Side-chain choices for a nanobody against a SOS1/NGEF-like PH domain

The chemical problem at this site was to cover a patch of β-sheet that mixed very different groups. Aromatic rings and a methionine offered greasy surface, a strand edge offered backbone hydrogen bonds, and lysines and a nearby glutamate added charge. A binder had to bury the first without leaving the others short of partners.

The target was a SOS1/NGEF-like PH domain-containing protein from Rhabditomorpha: MDSFEVAEGDEPSKERYVFLFKNKLMITDKNDRTTPATYTHCATIRLDKYTVTTHALHEDTIILKPKELGLPQFSLKPKDSGTAEYVRKAWLKDIAEEQEAYGKRAF

The starting nanobody was: EVQLQASGGGLVQAGGSLRLSCAASRSISSLFLMGWYRQAPGKQRELVASILSDGSTIYPDSVKGRFAISRDNAENTVYLQMNSLKPEDTAVYYCNTEDSARAEFWGQGTQVTVSS

Structure prediction before any mutation:
Amino acid sequence: MDSFEVAEGDEPSKERYVFLFKNKLMITDKNDRTTPATYTHCATIRLDKYTVTTHALHEDTIILKPKELGLPQFSLKPKDSGTAEYVRKAWLKDIAEEQEAYGKRAF
Amino acid sequence: EVQLQASGGGLVQAGGSLRLSCAASRSISSLFLMGWYRQAPGKQRELVASILSDGSTIYPDSVKGRFAISRDNAENTVYLQMNSLKPEDTAVYYCNTEDSARAEFWGQGTQVTVSS
Repeated sequence: MDSFEVAEGDEPSKERYVFLFKNKLMITDKNDRTTPATYTHCATIRLDKYTVTTHALHEDTIILKPKELGLPQFSLKPKDSGTAEYVRKAWLKDIAEEQEAYGKRAF
Repeated sequence: EVQLQASGGGLVQAGGSLRLSCAASRSISSLFLMGWYRQAPGKQRELVASILSDGSTIYPDSVKGRFAISRDNAENTVYLQMNSLKPEDTAVYYCNTEDSARAEFWGQGTQVTVSS
């Protein structure tokens, strides 16, 4: 899980906490008042329905482009500029691995 | 492999409470993610609550403040406390888990019916 500036479709970007699970990303809001942390679910991105790439002009930004009409595009920009390249690379690698694993089916 | 057994469903009047249990066949302290989903007839399965290995929780707005997920590592069980139940909470509730290798396991559902 890492924090990103997340834009959904044409909406303004907002700080979100993103979790990678089996074949999905969960986009969440963090409740700052709890320990352990409590998150509010905002969106689920099904990875089999998206192509993952980087932004042409902003190389630290991950673009999730939908394969189907009617699904929103997402952009994920790592929040800390000092670690942005490492975070972007790690997340691209982990997403690619999950997309490959999903296609092979568990069992 | 993880076997999950969900229980605690039933019929309850609106405003009432239920506690669902999900017993795991092995130590839940080794599981990355445990959670509850629900599915009403004609609807897609939706997230109700998740709990991570560090105790962090995730809820949709529809249940936030009414439902609480917790775990008991000594009993290898995850609980869903459901309060202030509404007719729209009527569904089959399923527990699931992911281990650290992202292998996913599902329990059988338990029916929750909330009458007005």

All the structures and changes in binding described here were computed, and none was measured. Residues are numbered sequentially along each chain, not by an antibody scheme. Each variant was compared with the parent, meaning the best design up to that point.

In the starting model, the nanobody's CDR2 residues Thr57 and Tyr59 paired backbone to backbone with the target's Ala37, Tyr39 and His41. Its Phe32, Leu33, Leu52 and Ile58 gathered around the target's Phe21, while CDR3 lay against the target's Leu20 and Lys22.

Engineered into the starting design, the CDR3 substitution R102T was predicted to loosen binding. Arg102 had rested on the target's Leu20 and formed a salt bridge with the target's Glu98. Threonine, short and uncharged, made only a backbone hydrogen bond to the target's Arg105. The binder's Leu47 also came off the target's Met26, and its Ile58 off Phe19 and Phe21. Arginine's combination of reach and charge probably mattered, and it was retained.

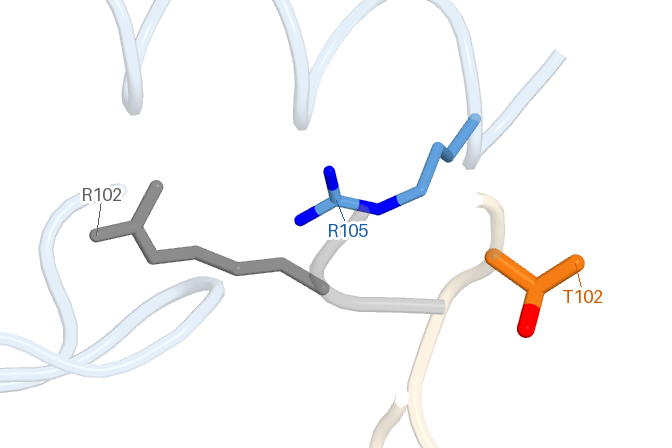
R102T near the target's Arg105, with the old binder laid onto the new pose; in the close-ups the old side chain is gray, the new one orange and target residues blue. These views use one predicted model apiece and draw its polar contacts as dashes; the discussion ignores those that don't recur across predictions.

The predicted affinity conferred by L31F and F32Q in CDR1, together with S100P in CDR3, exceeded that of the parent. Positions 31 and 100 had no stable contact with the target before or after. Phe32 had lain against the target's Phe21, whereas Gln32 only grazed Leu20 and Phe21, and the binder's Ile58 lost Phe21 too. The contacts did not explain the gain, and no single substitution could be credited. All three went into the new parent.

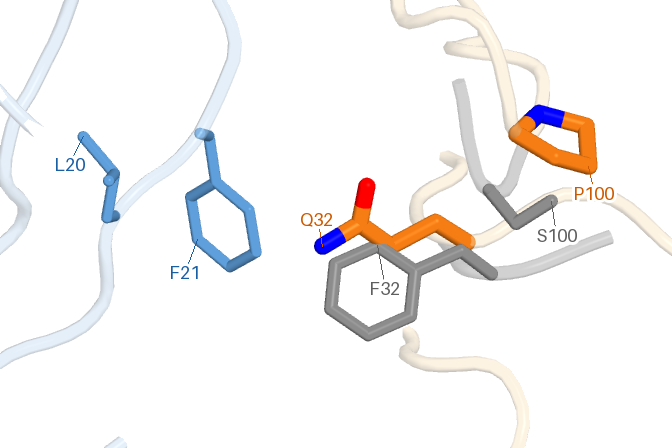
F32Q and S100P, with the target's Leu20 and Phe21.

For L33W in CDR1, I58Y in CDR2 and E98D in CDR3, the predicted effect on binding was strongly unfavorable. The variant could not be placed reliably on the target. In the parent, Leu33 touched the target's Phe21, Ile58 sat against Phe19, Tyr39 and His41, and the binder's Glu98 hydrogen-bonded to the backbone of Lys22. Larger rings may have crowded the hydrophobic patch, or aspartate may have been too short. The set was discarded.

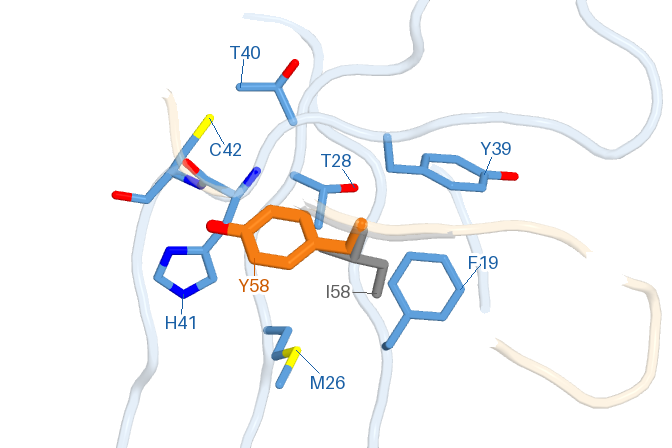
I58Y laid onto the earlier design's pose, among target residues including Phe19, Met26, Tyr39 and His41.

Introduced on its own, D54Y in CDR2 was predicted to weaken binding sharply. Asp54 had only brushed the target's Pro36, yet with tyrosine there no convincing complex emerged. So faint a contact could not account for this. Aspartate often stabilizes tight turns, so its role may have been to shape CDR2, and it stayed.

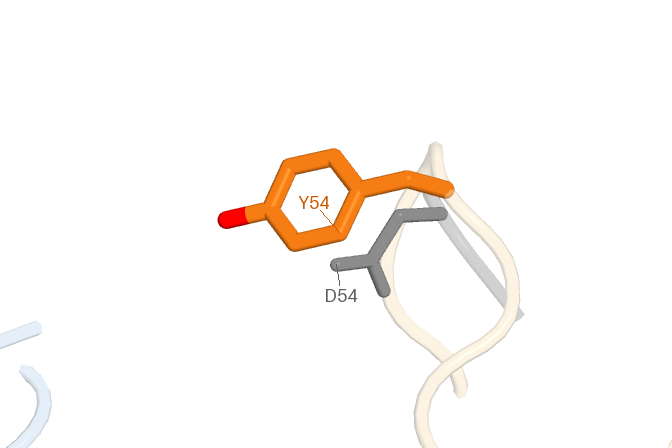
D54Y, with no target residue close enough to be drawn.

With L33R and E98G, the modelled affinity fell far below the parent's, and the binding mode became uncertain. Arginine put a charge where leucine had covered the target's Phe21, and glycine removed the side chain that had lain along Lys22 and bonded to its backbone. Either could plausibly have done the damage, and neither was kept.

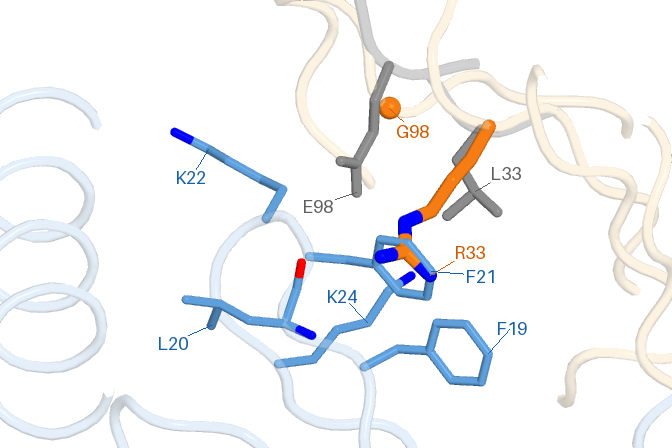
L33R and E98G laid onto the earlier design's pose, with target residues including Phe21, Lys22 and Lys24.

The single substitution I58F was computed to be very unfavorable for binding. The new ring kept the target's Phe19 and Tyr39 and reached Met26 and Thr28, but gave up His41. Elsewhere in the binder, Gln32 settled onto Phe21 while Leu52 lost Phe19. Since both side chains are hydrophobic, the likely problem was shape, with a broad, flat ring fitting less well than compact, branched isoleucine. Ile58 remained.

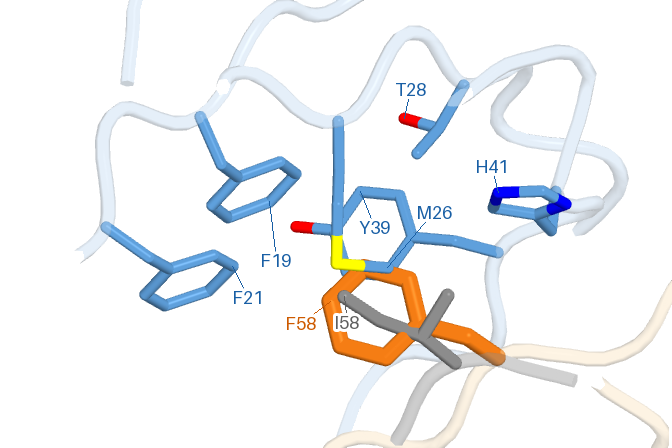
I58F with the target's Phe19, Phe21, Met26, Thr28, Tyr39 and His41.

Putting phenylalanine back into CDR1 with Q32F loosened predicted binding. Gln32 had been skimming the target's Leu20 and Phe21, and the restored ring found no lasting contact at all. In this background glutamine was therefore preferred and was kept, perhaps because a polar group is more comfortable at the wet rim of an interface than an unburied ring.

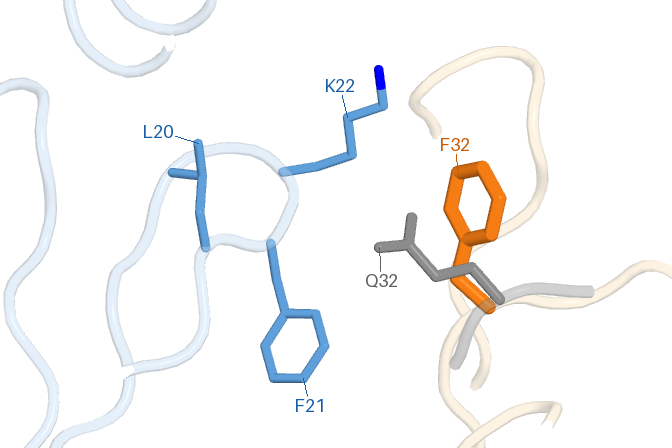
Q32F beside the target's Leu20, Phe21 and Lys22.

The affinity predicted for L33V with the CDR2 substitution Y59T surpassed the parent's. Val33 still covered the target's Phe21. Thr59 gave up tyrosine's packing on Thr38 but preserved the backbone hydrogen bonds to Tyr39 and His41. Around them, the binder's Ile58 gained Phe21 and Met26, and its framework Lys64 hydrogen-bonded to Asn31, although Ser56 lost its packing on Tyr39 and Thr57 its bond to Thr38. Smaller β-branched residues, which suit strands, may have let the surfaces settle together. The pair was carried forward, with the credit undivided.

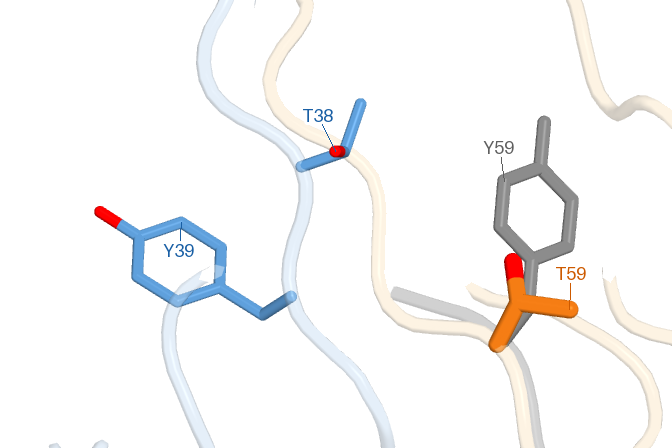
Y59T with the target's Thr38 and Tyr39.

Combining S56D in CDR2 with E98F had an unfavorable predicted effect. Asp56 engaged the target more than serine had, packing on Ala37 and Tyr39 and bonding to the Ala37 backbone. Phe98 lay against the target's Lys22 and Lys24, but could not reproduce glutamate's hydrogen bond to the Lys22 backbone or the salt bridge it made with Lys24 in this parent. It also lost Phe21, and the binder's Ile58 lost Tyr39. The missing polar interactions may have outweighed the new packing, and both substitutions were dropped.

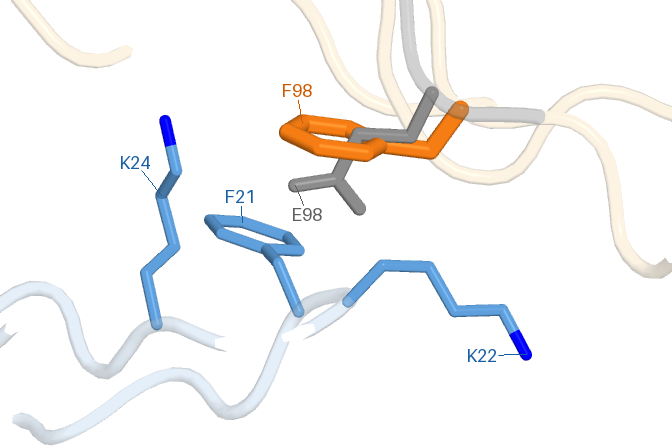
E98F with the target's Phe21, Lys22 and Lys24.

Built into the parent together, T59Y, E98G and E104L were predicted to loosen binding greatly, leaving no dependable model of the complex. The binder's Glu98 and Glu104, both in CDR3, had each formed a salt bridge with the target's Lys24. Removing both acids was a plausible cause, though the return of tyrosine to the paired strand could also have contributed. The parent was unchanged.

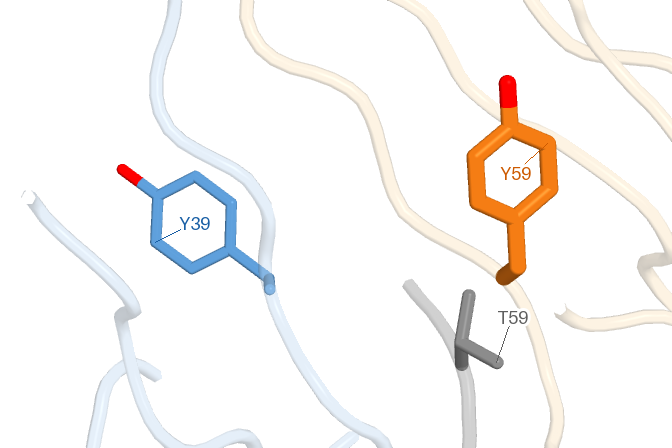
T59Y next to the target's Tyr39.

The computed affinity with S56T and the CDR3 substitution A103P roughly equalled the parent's. Thr56 packed on the target's Tyr39, which serine had only grazed, and Pro103 lost alanine's glancing contact with Arg105. The binder's Asp99 gained Lys22, while its Ile58 let go of Tyr39. This looked like an even trade, and the pair was not adopted.

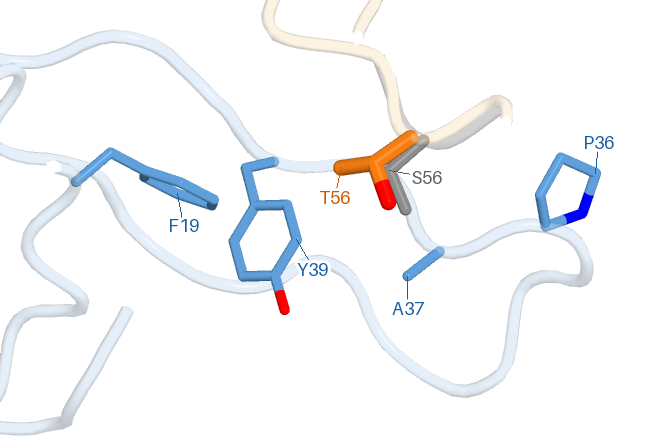
S56T with the target's Phe19, Pro36, Ala37 and Tyr39.

I58L with E98Q was predicted to be highly unfavorable, and no trustworthy pose was found. Both changes looked conservative. However, leucine moves the branch point of a side chain then nestled among the target's Phe19, Phe21, Met26, Thr28, Tyr39 and His41, and glutamine removes the charge that paired with Lys24. Their effects could not be separated, and both were rejected.

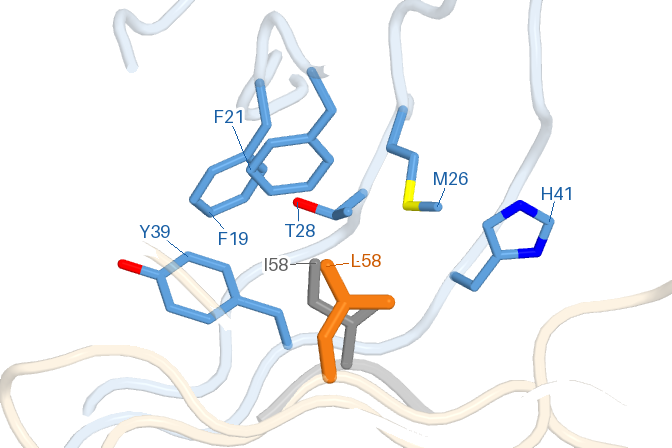
I58L among the target's Phe19, Phe21, Met26, Thr28, Tyr39 and His41.

Placed in CDR3, P100Y tightened predicted binding. Pro100 had just brushed the target's Lys22, and Tyr100 made no steady contact, so the benefit appeared indirect. The binder's Ser56 now packed on Ala37 and Tyr39 and its Arg102 on Leu20, while Ile58 lost Thr28 and Lys64 lost Asn31. A change in the shape or freedom of the loop may have allowed better seating. This variant became the parent.

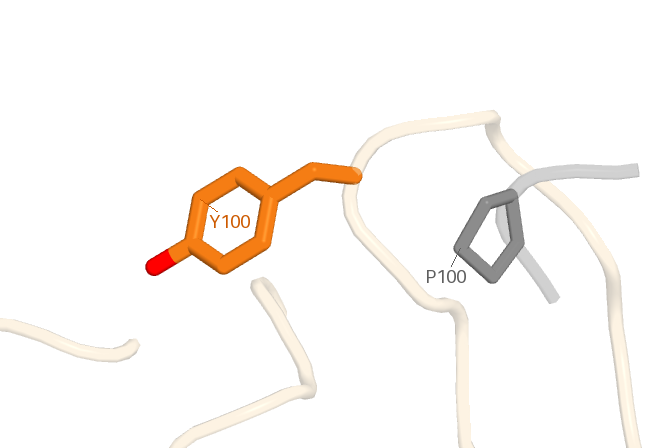
P100Y, with the old binder laid onto the new pose and no target residue close enough to be drawn.

The affinity expected from E104P trailed the parent's by a wide margin. Glu104 had packed on the target's Lys22, and proline made no stable contact. The binder's Glu98 gained a salt bridge to Lys24 but lost both Phe21 and its hydrogen bond to the Lys22 backbone, and Ser56 came off Ala37. Proline restricts the backbone and lacks an amide hydrogen, so it may have distorted CDR3 as well as removing an acid near the lysines. Glu104 stayed.

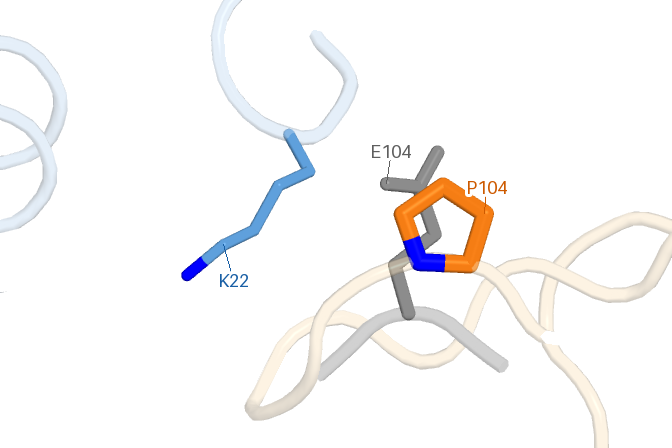
E104P beside the target's Lys22.

The predicted effect of D54E with I58L was severely unfavorable, with no well-defined complex. Glutamate kept the charge at position 54, which lay only marginally against the target's Pro36, but lengthened the side chain. Leucine again reshaped the contact with the target's aromatic patch and Met26. Either could have been responsible, and the parent stood.

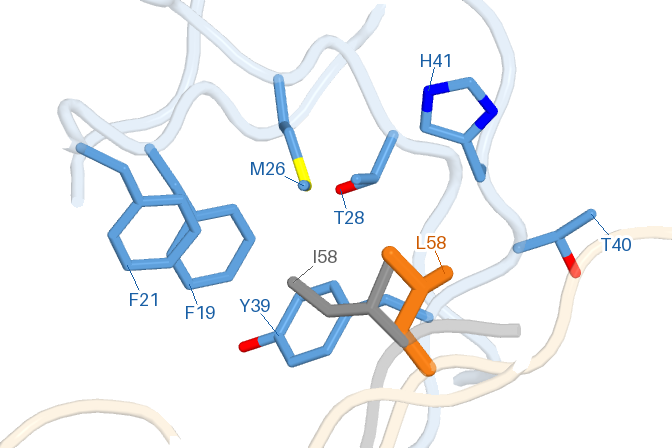
I58L laid onto the earlier design's pose, with target residues including Phe19, Phe21, Met26 and Tyr39.

Engineered in as a set, I58L, T59Y and E104D were predicted to weaken binding drastically. They altered the central hydrophobic contact, enlarged its neighbor on the strand paired with the target's Tyr39 and His41, and shortened the acid lying on Lys22. With no credible pose to inspect, the cause remained open, and the set was discarded.

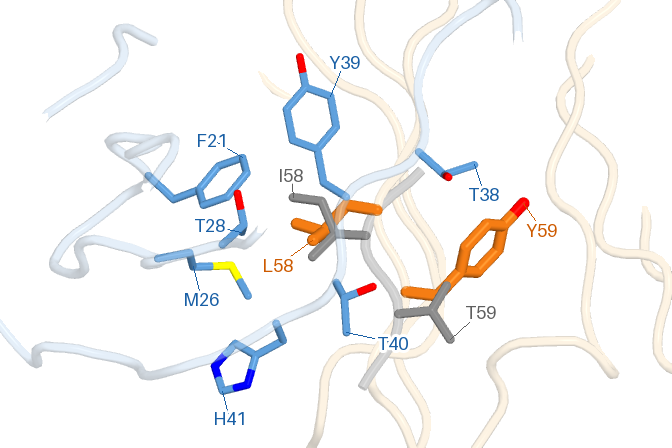
I58L and T59Y with target residues including Phe21, Met26, Thr38, Tyr39 and His41.

The modelled affinity of the variant carrying I58L, E98W and E104Y also fell far short of the parent's, again without a reliable pose. Bulky aromatics replaced both glutamates that had lain against the target's Lys22. Every variant containing Leu58 had fared badly, which made it suspect, but it was never tested alone. None of these substitutions was kept.

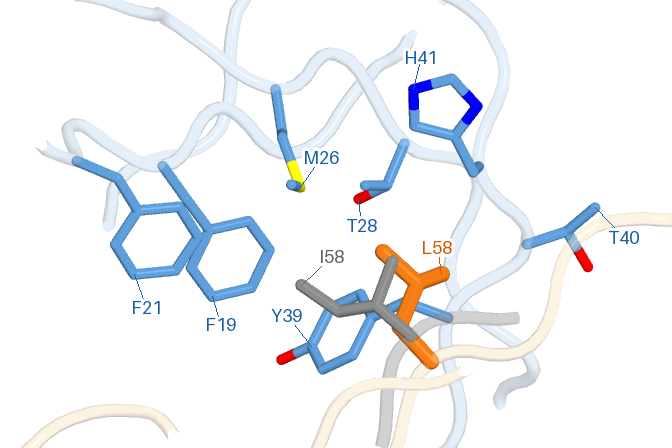
I58L laid onto the earlier design's pose, near the target's Phe19, Phe21, Met26, Tyr39 and His41.

The best design overall was the P100Y variant, which differed from the start by L31F, F32Q, L33V, Y59T and S100Y. It was predicted to bind far better than the starting nanobody, with a confidently modelled interface.

Its sequence was: EVQLQASGGGLVQAGGSLRLSCAASRSISSFQVMGWYRQAPGKQRELVASILSDGSTITPDSVKGRFAISRDNAENTVYLQMNSLKPEDTAVYYCNTEDYARAEFWGQGTQVTVSS

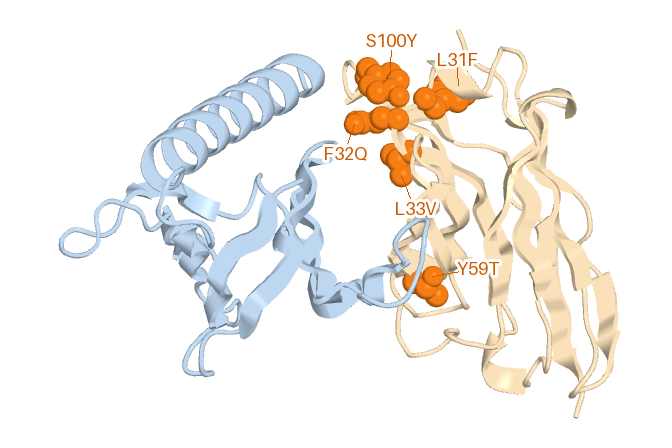
The whole final complex, with the target pale blue, the binder pale orange and side chains that differ from the start as orange spheres.

Taken together, the predictions favored modest aliphatic side chains over the target's Phe19, Phe21, Met26, Tyr39 and His41. The binder's Ile58 was central, supported by Val33, Leu47 and Leu52. Beside them, Thr57 and Thr59 paired with the target's strand edge through their backbones, and the framework residues Tyr37 and Lys64 hydrogen-bonded to the target's Lys24 and Thr40.

On the charged side, the models favored Arg102, long enough to lie across the target's Leu20, Phe21 and Lys22 and pair with the target's Glu98. They also favored the binder's Glu98 and Glu104 against Lys22, although position 98 was only ever changed alongside others. At the margins they preferred Gln32 to phenylalanine and Tyr100 to proline, even though neither held the target firmly.

The clearest things to avoid, each predicted to cost binding on its own, were phenylalanine at 58, tyrosine at 54, proline at 104 and threonine at 102. Leucine at 58, large residues at 33 and replacements for the binder's Glu98 looked risky on the evidence of combinations. In these models, the target wanted a close aliphatic fit beside a paired strand, with complementary charges on CDR3.